Scientist: The target is a NusG-like N-terminal domain-containing protein from Bacillota.

Target sequence: MICTNNLIKKNWYVLFVLTPYEDSFCSYLNQRYGADAFSVKMENYRKDKKCIEIKSAFPGYVFVRSPLPQDAFNDWLFSLEFKKGLIKQLCYKETTALRAEEIRVFEQFLDKDHLFRMSYGHLQNGRLVIDQGPLKGFEDYITKYDKRNRLAVLDLFFLDQKWTAGVTLIEKDE

Starting minibinder: NEELERLHDSFMVFRRARRRLNEARAAAAAIAAGQSPSSSRFQIVDEDEEPEEDRRNRRRFQERLIEIYDSQ

Co-folded model of the target and the binder:
Amino acid sequence: MICTNNLIKKNWYVLFVLTPYEDSFCSYLNQRYGADAFSVKMENYRKDKKCIEIKSAFPGYVFVRSPLPQDAFNDWLFSLEFKKGLIKQLCYKETTALRAEEIRVFEQFLDKDHLFRMSYGHLQNGRLVIDQGPLKGFEDYITKYDKRNRLAVLDLFFLDQKWTAGVTLIEKDE
Amino acid sequence: NEELERLHDSFMVFRRARRRLNEARAAAAAIAAGQSPSSSRFQIVDEDEEPEEDRRNRRRFQERLIEIYDSQ
């Protein structure tokens, strides 16, 4: 049965994990317990290397999608045999799950591999227009664009950290 | 582990305060320049020191976490 998972509401819990262990902790949860854990990655232009590489978008944060309510998720987390690198579950007022509006931002921007891919666009009348990529249709959220780093800053937040995203201009070759 | 949690919470409070200050400075600069908040908040820069400083601060914070973790 391949479609029933899409009908089950999943909460998105947030764990803070020591950075060397982010990916290994996700793999542990997924392989050992069949969990749905991931870290968020993004395509980032390195001007010093003149290439795009993948980096962590929110270093130290692991997301776990789970149908468990908060108290059951806490019990499951406490029961883990191995917690190397896990520092804490983040709390916001009496629950640690992301709000629906926060989840929609992640779902809008991330592909199936939880990667915020590079967007491609052009400048028109001094404003950034996205031609292709996850930022298409979200230009009004872009408050700053750094040409040399090909980096857009968004007026959207995860915790108190603004989202950033790669944007490459395709008409600057002129 | 409790020390690591307190360090993370302190860093988040500091980062929240710094972000609020930077947002207030940007809003004040836009108003002083006669800009509309909605249509003139977009800026094009060739180099943005603030995002680089944020990246360095995050890296330094994580390095401190690793030091504390390894010392326990």
């Amino acid at each position: 049965m391949i479609c029933t998972n899409n009908l089950i509401k999943k909460n998105w819990y947030v764990l803070f994990v020591l950075t060397p262990y982010e990916d290994s902790f996700c793999s542990y949860l997924n392989q050992r317990y069949g969990a749905d854990a991931f870290s968020v990655k993004m395509e980032n232009y390195r001007k010093d290397k003149k290439c795009i590489e993948i980096k962590s978008a929110f270093p130290g944060y692991v997301f776990v999608r789970s149908p468990l309510p908060q108290d059951a998720f806490n019990d499951w987390l406490f029961s883990l045999e191995f917690k190397k690198g896990l520092i804490k579950q983040l709390c916001y007022k009496e629950t640690t799950a992301l709000r629906a509006e926060e989840i929609r931002v992640f779902e809008q921007f991330l592909d199936k591999d939880h990667l915020f891919r590079m967007s491609y666009g052009h400048l028109q009348n001094g404003r950034l227009v996205i031609d292709q990529g996850p930022l298409k249709g979200f230009e009004d959220y872009i408050t700053k664009y750094d040409k040399r780093n090909r980096l857009a800053v968004l007026d959207l937040f995860f915790l108190d950290q603004k989202w950033t995203a790669g944007v490459t201009l395709i008409e600057k070759d002129e | 582990n409790e020390e690591l949690e307190r360090l993370h919470d302190s860093f988040m409070v500091f980062r929240r305060a710094r972000r609020r200050l930077n947002e207030a400075r940007a809003a004040a600069a836009a108003i002083a320049a006669g800009q509309s908040p909605s249509s003139s908040r977009f800026q094009i820069v060739d180099e943005d020191e603030e995002p680089e400083e944020d990246r360095r601060n995050r890296r330094r914070f994580q390095e401190r976490l690793i030091e504390i973790y390894d010392s326990q």

All structures and effects of sequence changes here are computed predictions, not measurements.

What does P51Y do in the binder's second helix?

Colleague: Pro51 only grazes target Leu151. With tyrosine, predicted affinity increases greatly. Tyr51 rests against target Leu151 and Thr164 and hydrogen-bonds to Lys55, probably reaching a surface that proline cannot. This design becomes the parent sequence.

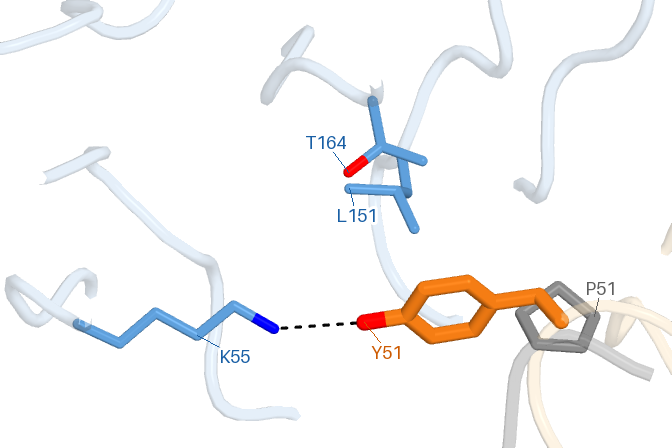
P51Y beside target Lys55, Leu151 and Thr164, with the old side chain gray, the new one orange and target residues blue. In every panel, a dashed line is a polar contact in that particular model; the text goes by what most predictions agree on, which may be fewer bonds.

Scientist: And S40R, in the binder's loop?

Colleague: Ser40 brushes target Thr143. The design is predicted to bind better, so Arg40 stays. It lightly touches target Asp140, Tyr141 and Asp155, and its positive charge may suit that acidic patch.

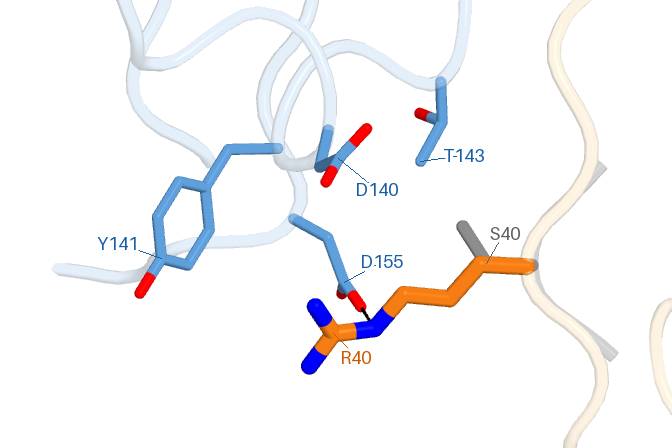
S40R with target Asp140, Tyr141, Thr143 and Asp155.

Scientist: What about D46E, further along the loop?

Colleague: Asp46 lies against target Arg148. Predicted affinity is essentially unchanged, and the parent sequence stands. Glu46 forms a salt bridge with target Lys147 and a backbone hydrogen bond with Arg148, to no evident benefit.

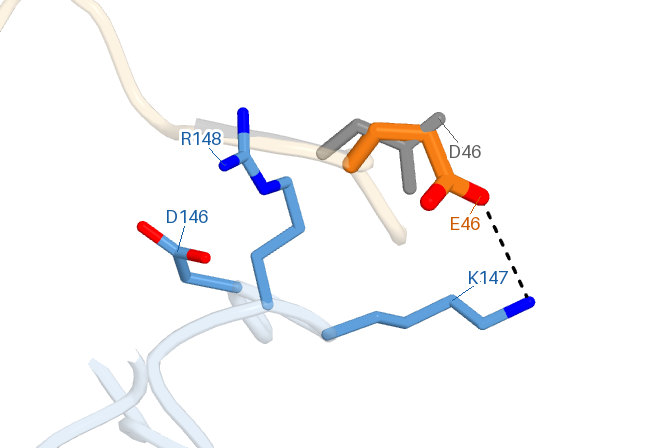
D46E with target Asp146, Lys147 and Arg148.

Scientist: How does I44E/R55E fare?

Colleague: Loop residue Ile44 contacts target Leu123 and Lys147, while Arg55, in the second helix, has no steady partner. Predicted affinity increases, and both substitutions carry forward. Glu44 still meets target Leu123, and Glu55 skims Gln161. Added negative charge may suit the target's nearby lysines, but neither substitution can be credited alone.

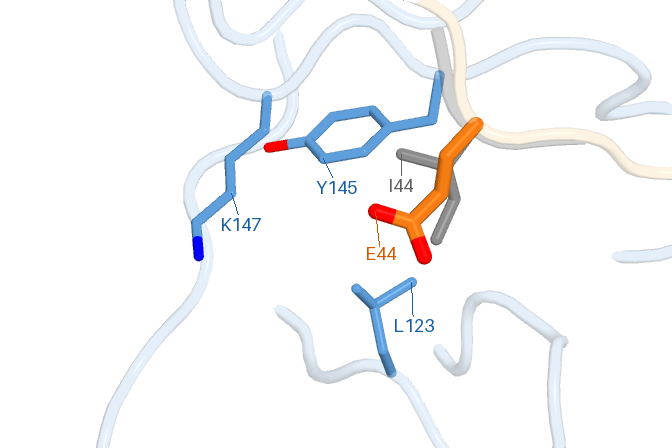
I44E with target Leu123, Tyr145 and Lys147.

Scientist: What happens with E5Q/E63R?

Colleague: Glu5, in the first helix, leans on target Lys88; Glu63, in the second, makes no lasting contact. This design is predicted to bind far worse and is dropped. No reliable bound arrangement emerges, so contacts cannot explain the loss.

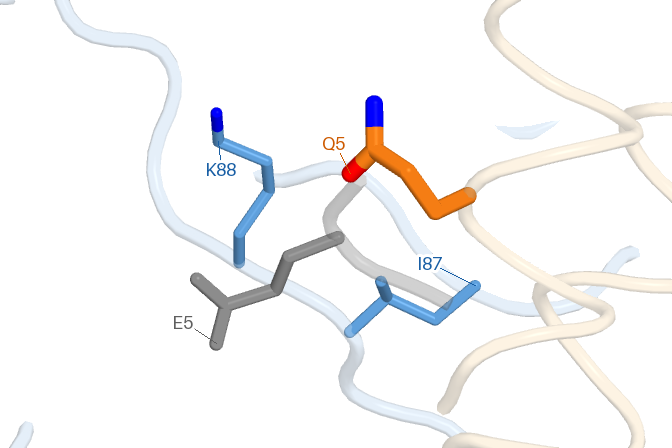
E5Q laid onto the parent sequence's pose, with target Ile87 and Lys88.

Scientist: And Q43T/D46E, both in the loop?

Colleague: Gln43 pairs its backbone with target Thr143 and Tyr145 and touches Lys144. Asp46 now makes a salt bridge with target Arg148, close to the like-charged Asp146. Predicted affinity holds about level, so neither is kept. Thr43 retains the backbone pairing, which probably depends little on that side chain, and Glu46 bridges to target Lys147 and Arg148.

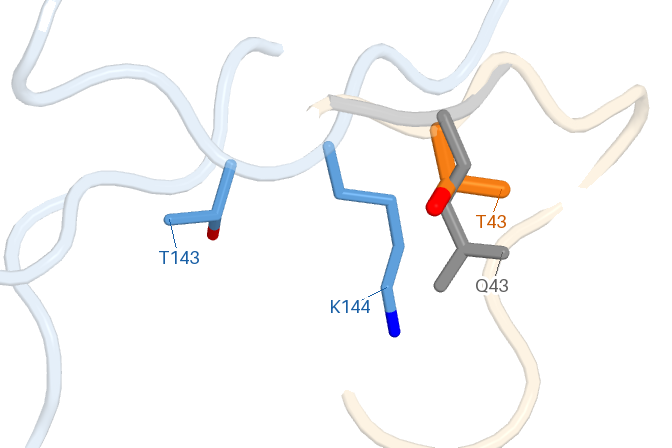
Q43T with target Thr143 and Lys144.

Scientist: What does E50L/Y51W do to the second helix?

Colleague: Glu50 forms a salt bridge with target Lys144, and Tyr51 engages Lys55, Leu151 and Thr164. Predicted affinity decreases sharply, and the pair is discarded. The binder's placement is uncertain. Losing the charge or the tyrosine hydroxyl could be responsible, as could tryptophan's bulk.

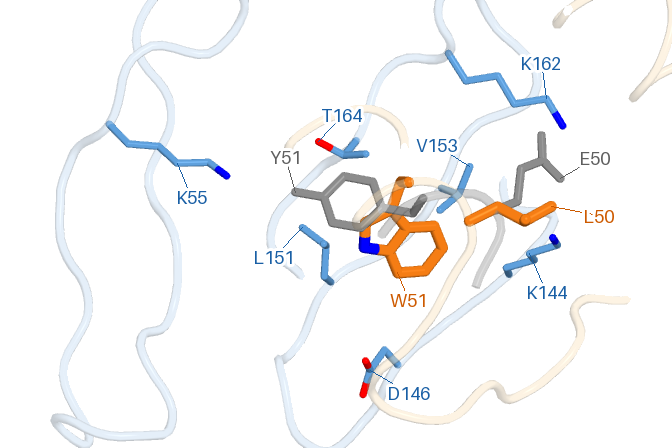
E50L/Y51W with target Lys55, Lys144, Asp146, Leu151, Val153, Lys162 and Thr164.

Scientist: How about E5I/D46Y?

Colleague: Glu5 rests on target Lys88, and Asp46 pairs with target Arg148. The design is predicted to bind much worse, leaving the parent sequence in place. Ile5 contacts target Ile87 and Lys88, but Tyr46 only brushes Asp146, and binder Tyr51 loses its hydrogen bond to target Lys55. Removing two acids beside basic target residues may be costly, though their shares are unclear.

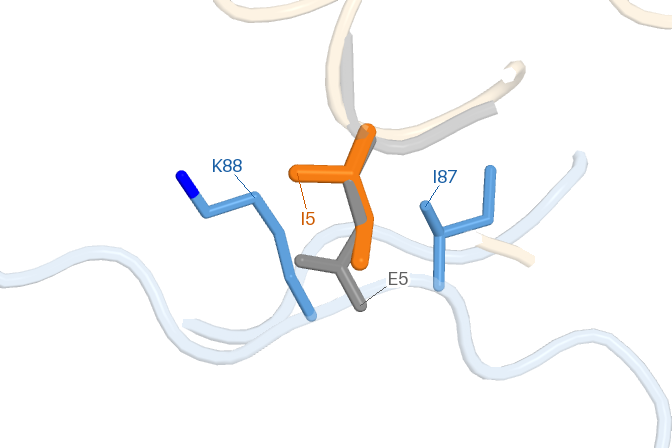
E5I with target Ile87 and Lys88.

Scientist: And F61V, in the second helix?

Colleague: Phe61 sits against target Phe16. There is a large decrease in predicted affinity, so phenylalanine stays. Val61 has no steady contact and is probably too short to replace the aromatic packing. Binder Arg40 also loses the contacts it now makes with target Asp140, Tyr141 and Asp155.

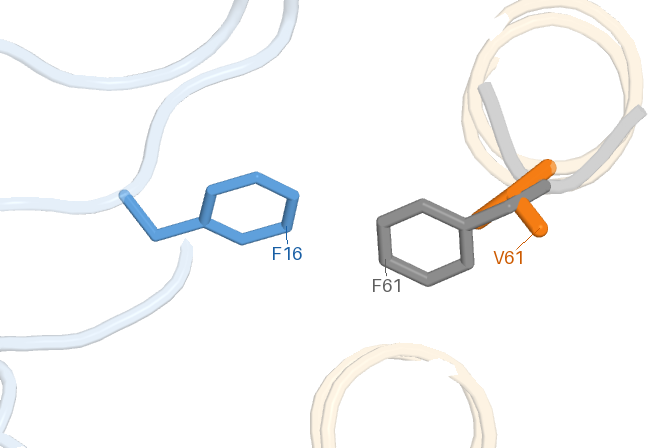
F61V with target Phe16.

Scientist: What about L21E, in the first helix?

Colleague: Leu21 has no regular partner on the target. The design is predicted to bind about as well as the parent sequence and is not adopted. Glu21 finds no partner either, suggesting that this position lies outside the interface.

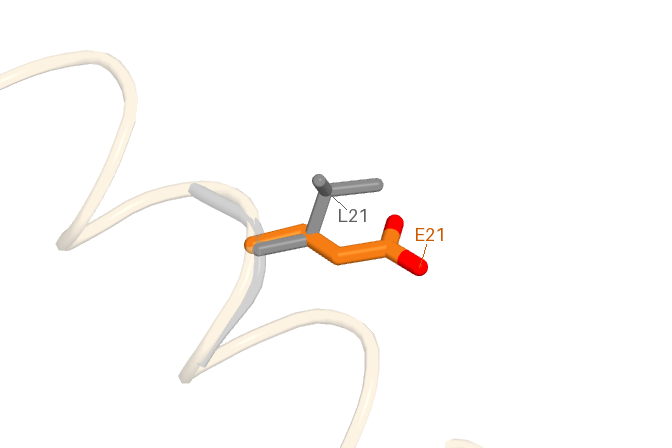
L21E, with no target residue close enough to draw.

Scientist: What comes of E44R/V45A in the loop?

Colleague: Glu44 touches target Leu123. Val45 nestles against target Lys144 and Asp146 and shares a backbone hydrogen bond with Tyr145. Predicted affinity decreases steeply, and neither substitution is retained. Without a trustworthy pose the cause is speculative: arginine may repel nearby target lysines, or alanine may provide too little packing.

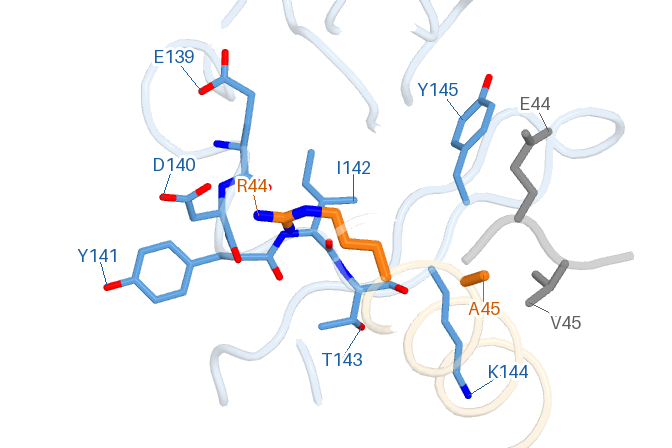
E44R/V45A laid onto the parent sequence's pose, with target residues Glu139 through Tyr145.

Scientist: And R19F, in the first helix?

Colleague: Arg19 lies against target Phe157 and Asp160, forming a salt bridge with the latter. This design is predicted to bind worse and is set aside. Phe19 contacts target Phe157 and Lys162, but the ring apparently cannot compensate for the lost charge pair.

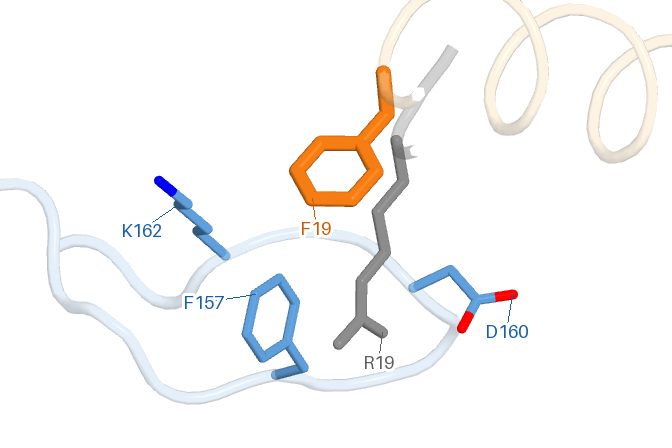
R19F with target Phe157, Asp160 and Lys162.

Scientist: How does L4F/E47L compare?

Colleague: Leu4, in the first helix, meets target Ile87, and loop residue Glu47 has a backbone hydrogen bond to target Asp146. Predicted affinity decreases greatly, so the parent sequence remains. The binder cannot be placed with confidence, leaving it unclear which substitution does the damage, or how.

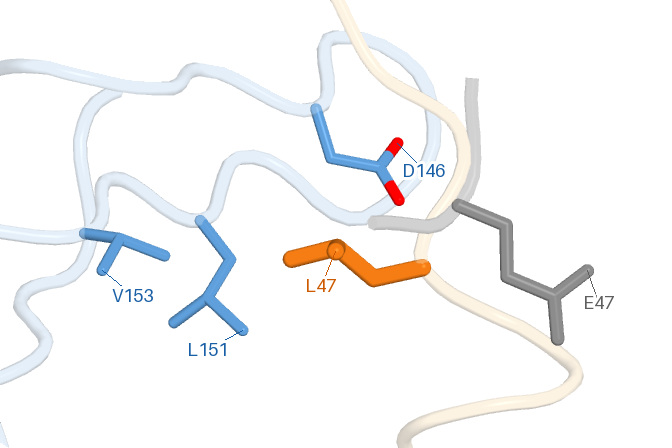
E47L with target Asp146, Leu151 and Val153.

Scientist: What does E5D do?

Colleague: It shortens the side chain that rests on target Lys88. The design is predicted to bind far worse, and Glu5 stays. Asp5 keeps that contact and even adds a salt bridge, so the local contacts do not explain the result. Elsewhere, binder Arg40 loses contacts with target Asp140 and Tyr141, and binder Phe42 with Gly126, perhaps reflecting a shifted fit.

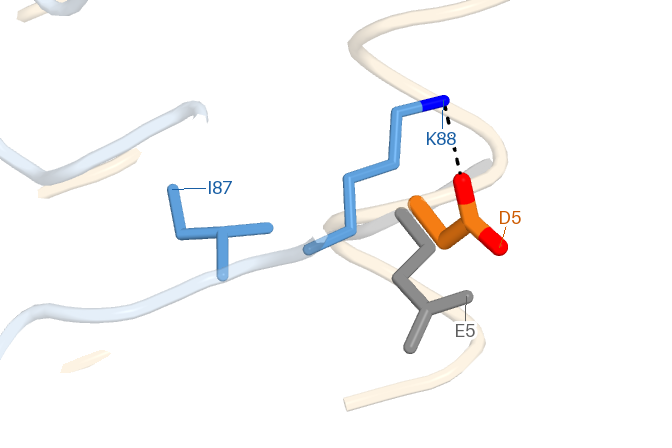
E5D with target Ile87 and Lys88.

Scientist: And E55V, in the second helix?

Colleague: Glu55 only just reaches target Gln161. Predicted affinity decreases substantially, and valine is rejected. Val55 makes no steady contact, and binder Arg40 loses its hold on target Asp140, Tyr141 and Asp155. So faint a contact at position 55 hardly explains this; lost charge or valine's lower helix propensity might.

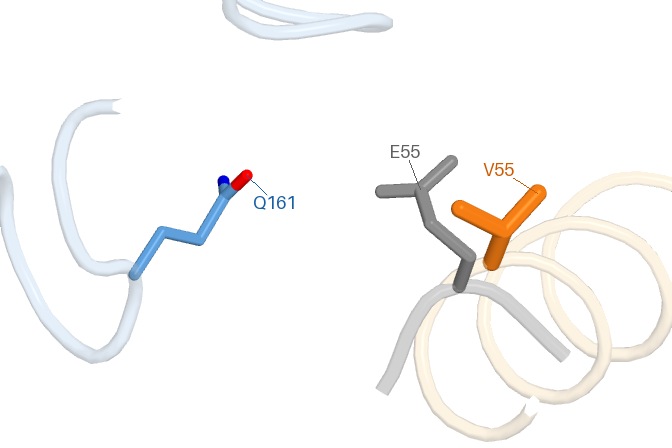
E55V with target Gln161.

Scientist: Which design is best overall?

Colleague: The one carrying S40R/I44E/P51Y/R55E, which is predicted to bind far better than the start.

Final sequence: NEELERLHDSFMVFRRARRRLNEARAAAAAIAAGQSPSSRRFQEVDEDEEYEEDERNRRRFQERLIEIYDSQ

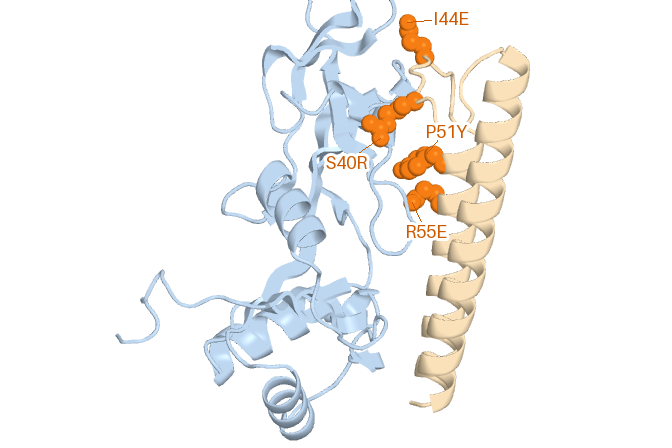
The final complex, with the target pale blue, the binder pale orange and side chains that differ from the start as orange spheres.

Scientist: What does this target want from a binder?

Colleague: The predictions favor aromatic packing from the second helix: Tyr51 on target Leu151 and Thr164, with a hydrogen bond to Lys55, and Phe61 on target Phe16. They also favor arginines where target acids adjoin rings: Arg19 at Asp160 and Phe157, and Arg40 at Asp155 and Tyr141.

In the modelled loop, Phe42 fits among target Leu123, Leu128, Ile142 and Tyr145, while Gln43 and Val45 pair with the target's backbone. Binder acids Asp9, Asp46, Asp48 and Glu50 meet target Lys88, Arg148 and Lys144, although none is isolated as essential.

Glutamate is preferred to aspartate at binder position 5 and to valine at 55, whereas Glu21, Thr43 and Glu46 are tolerated without gain. The predictions argue against shrinking Phe61 or trading Arg19's charge for a ring. Less specifically, the paired substitutions caution against replacing the binder's interface acids with neutral or basic side chains.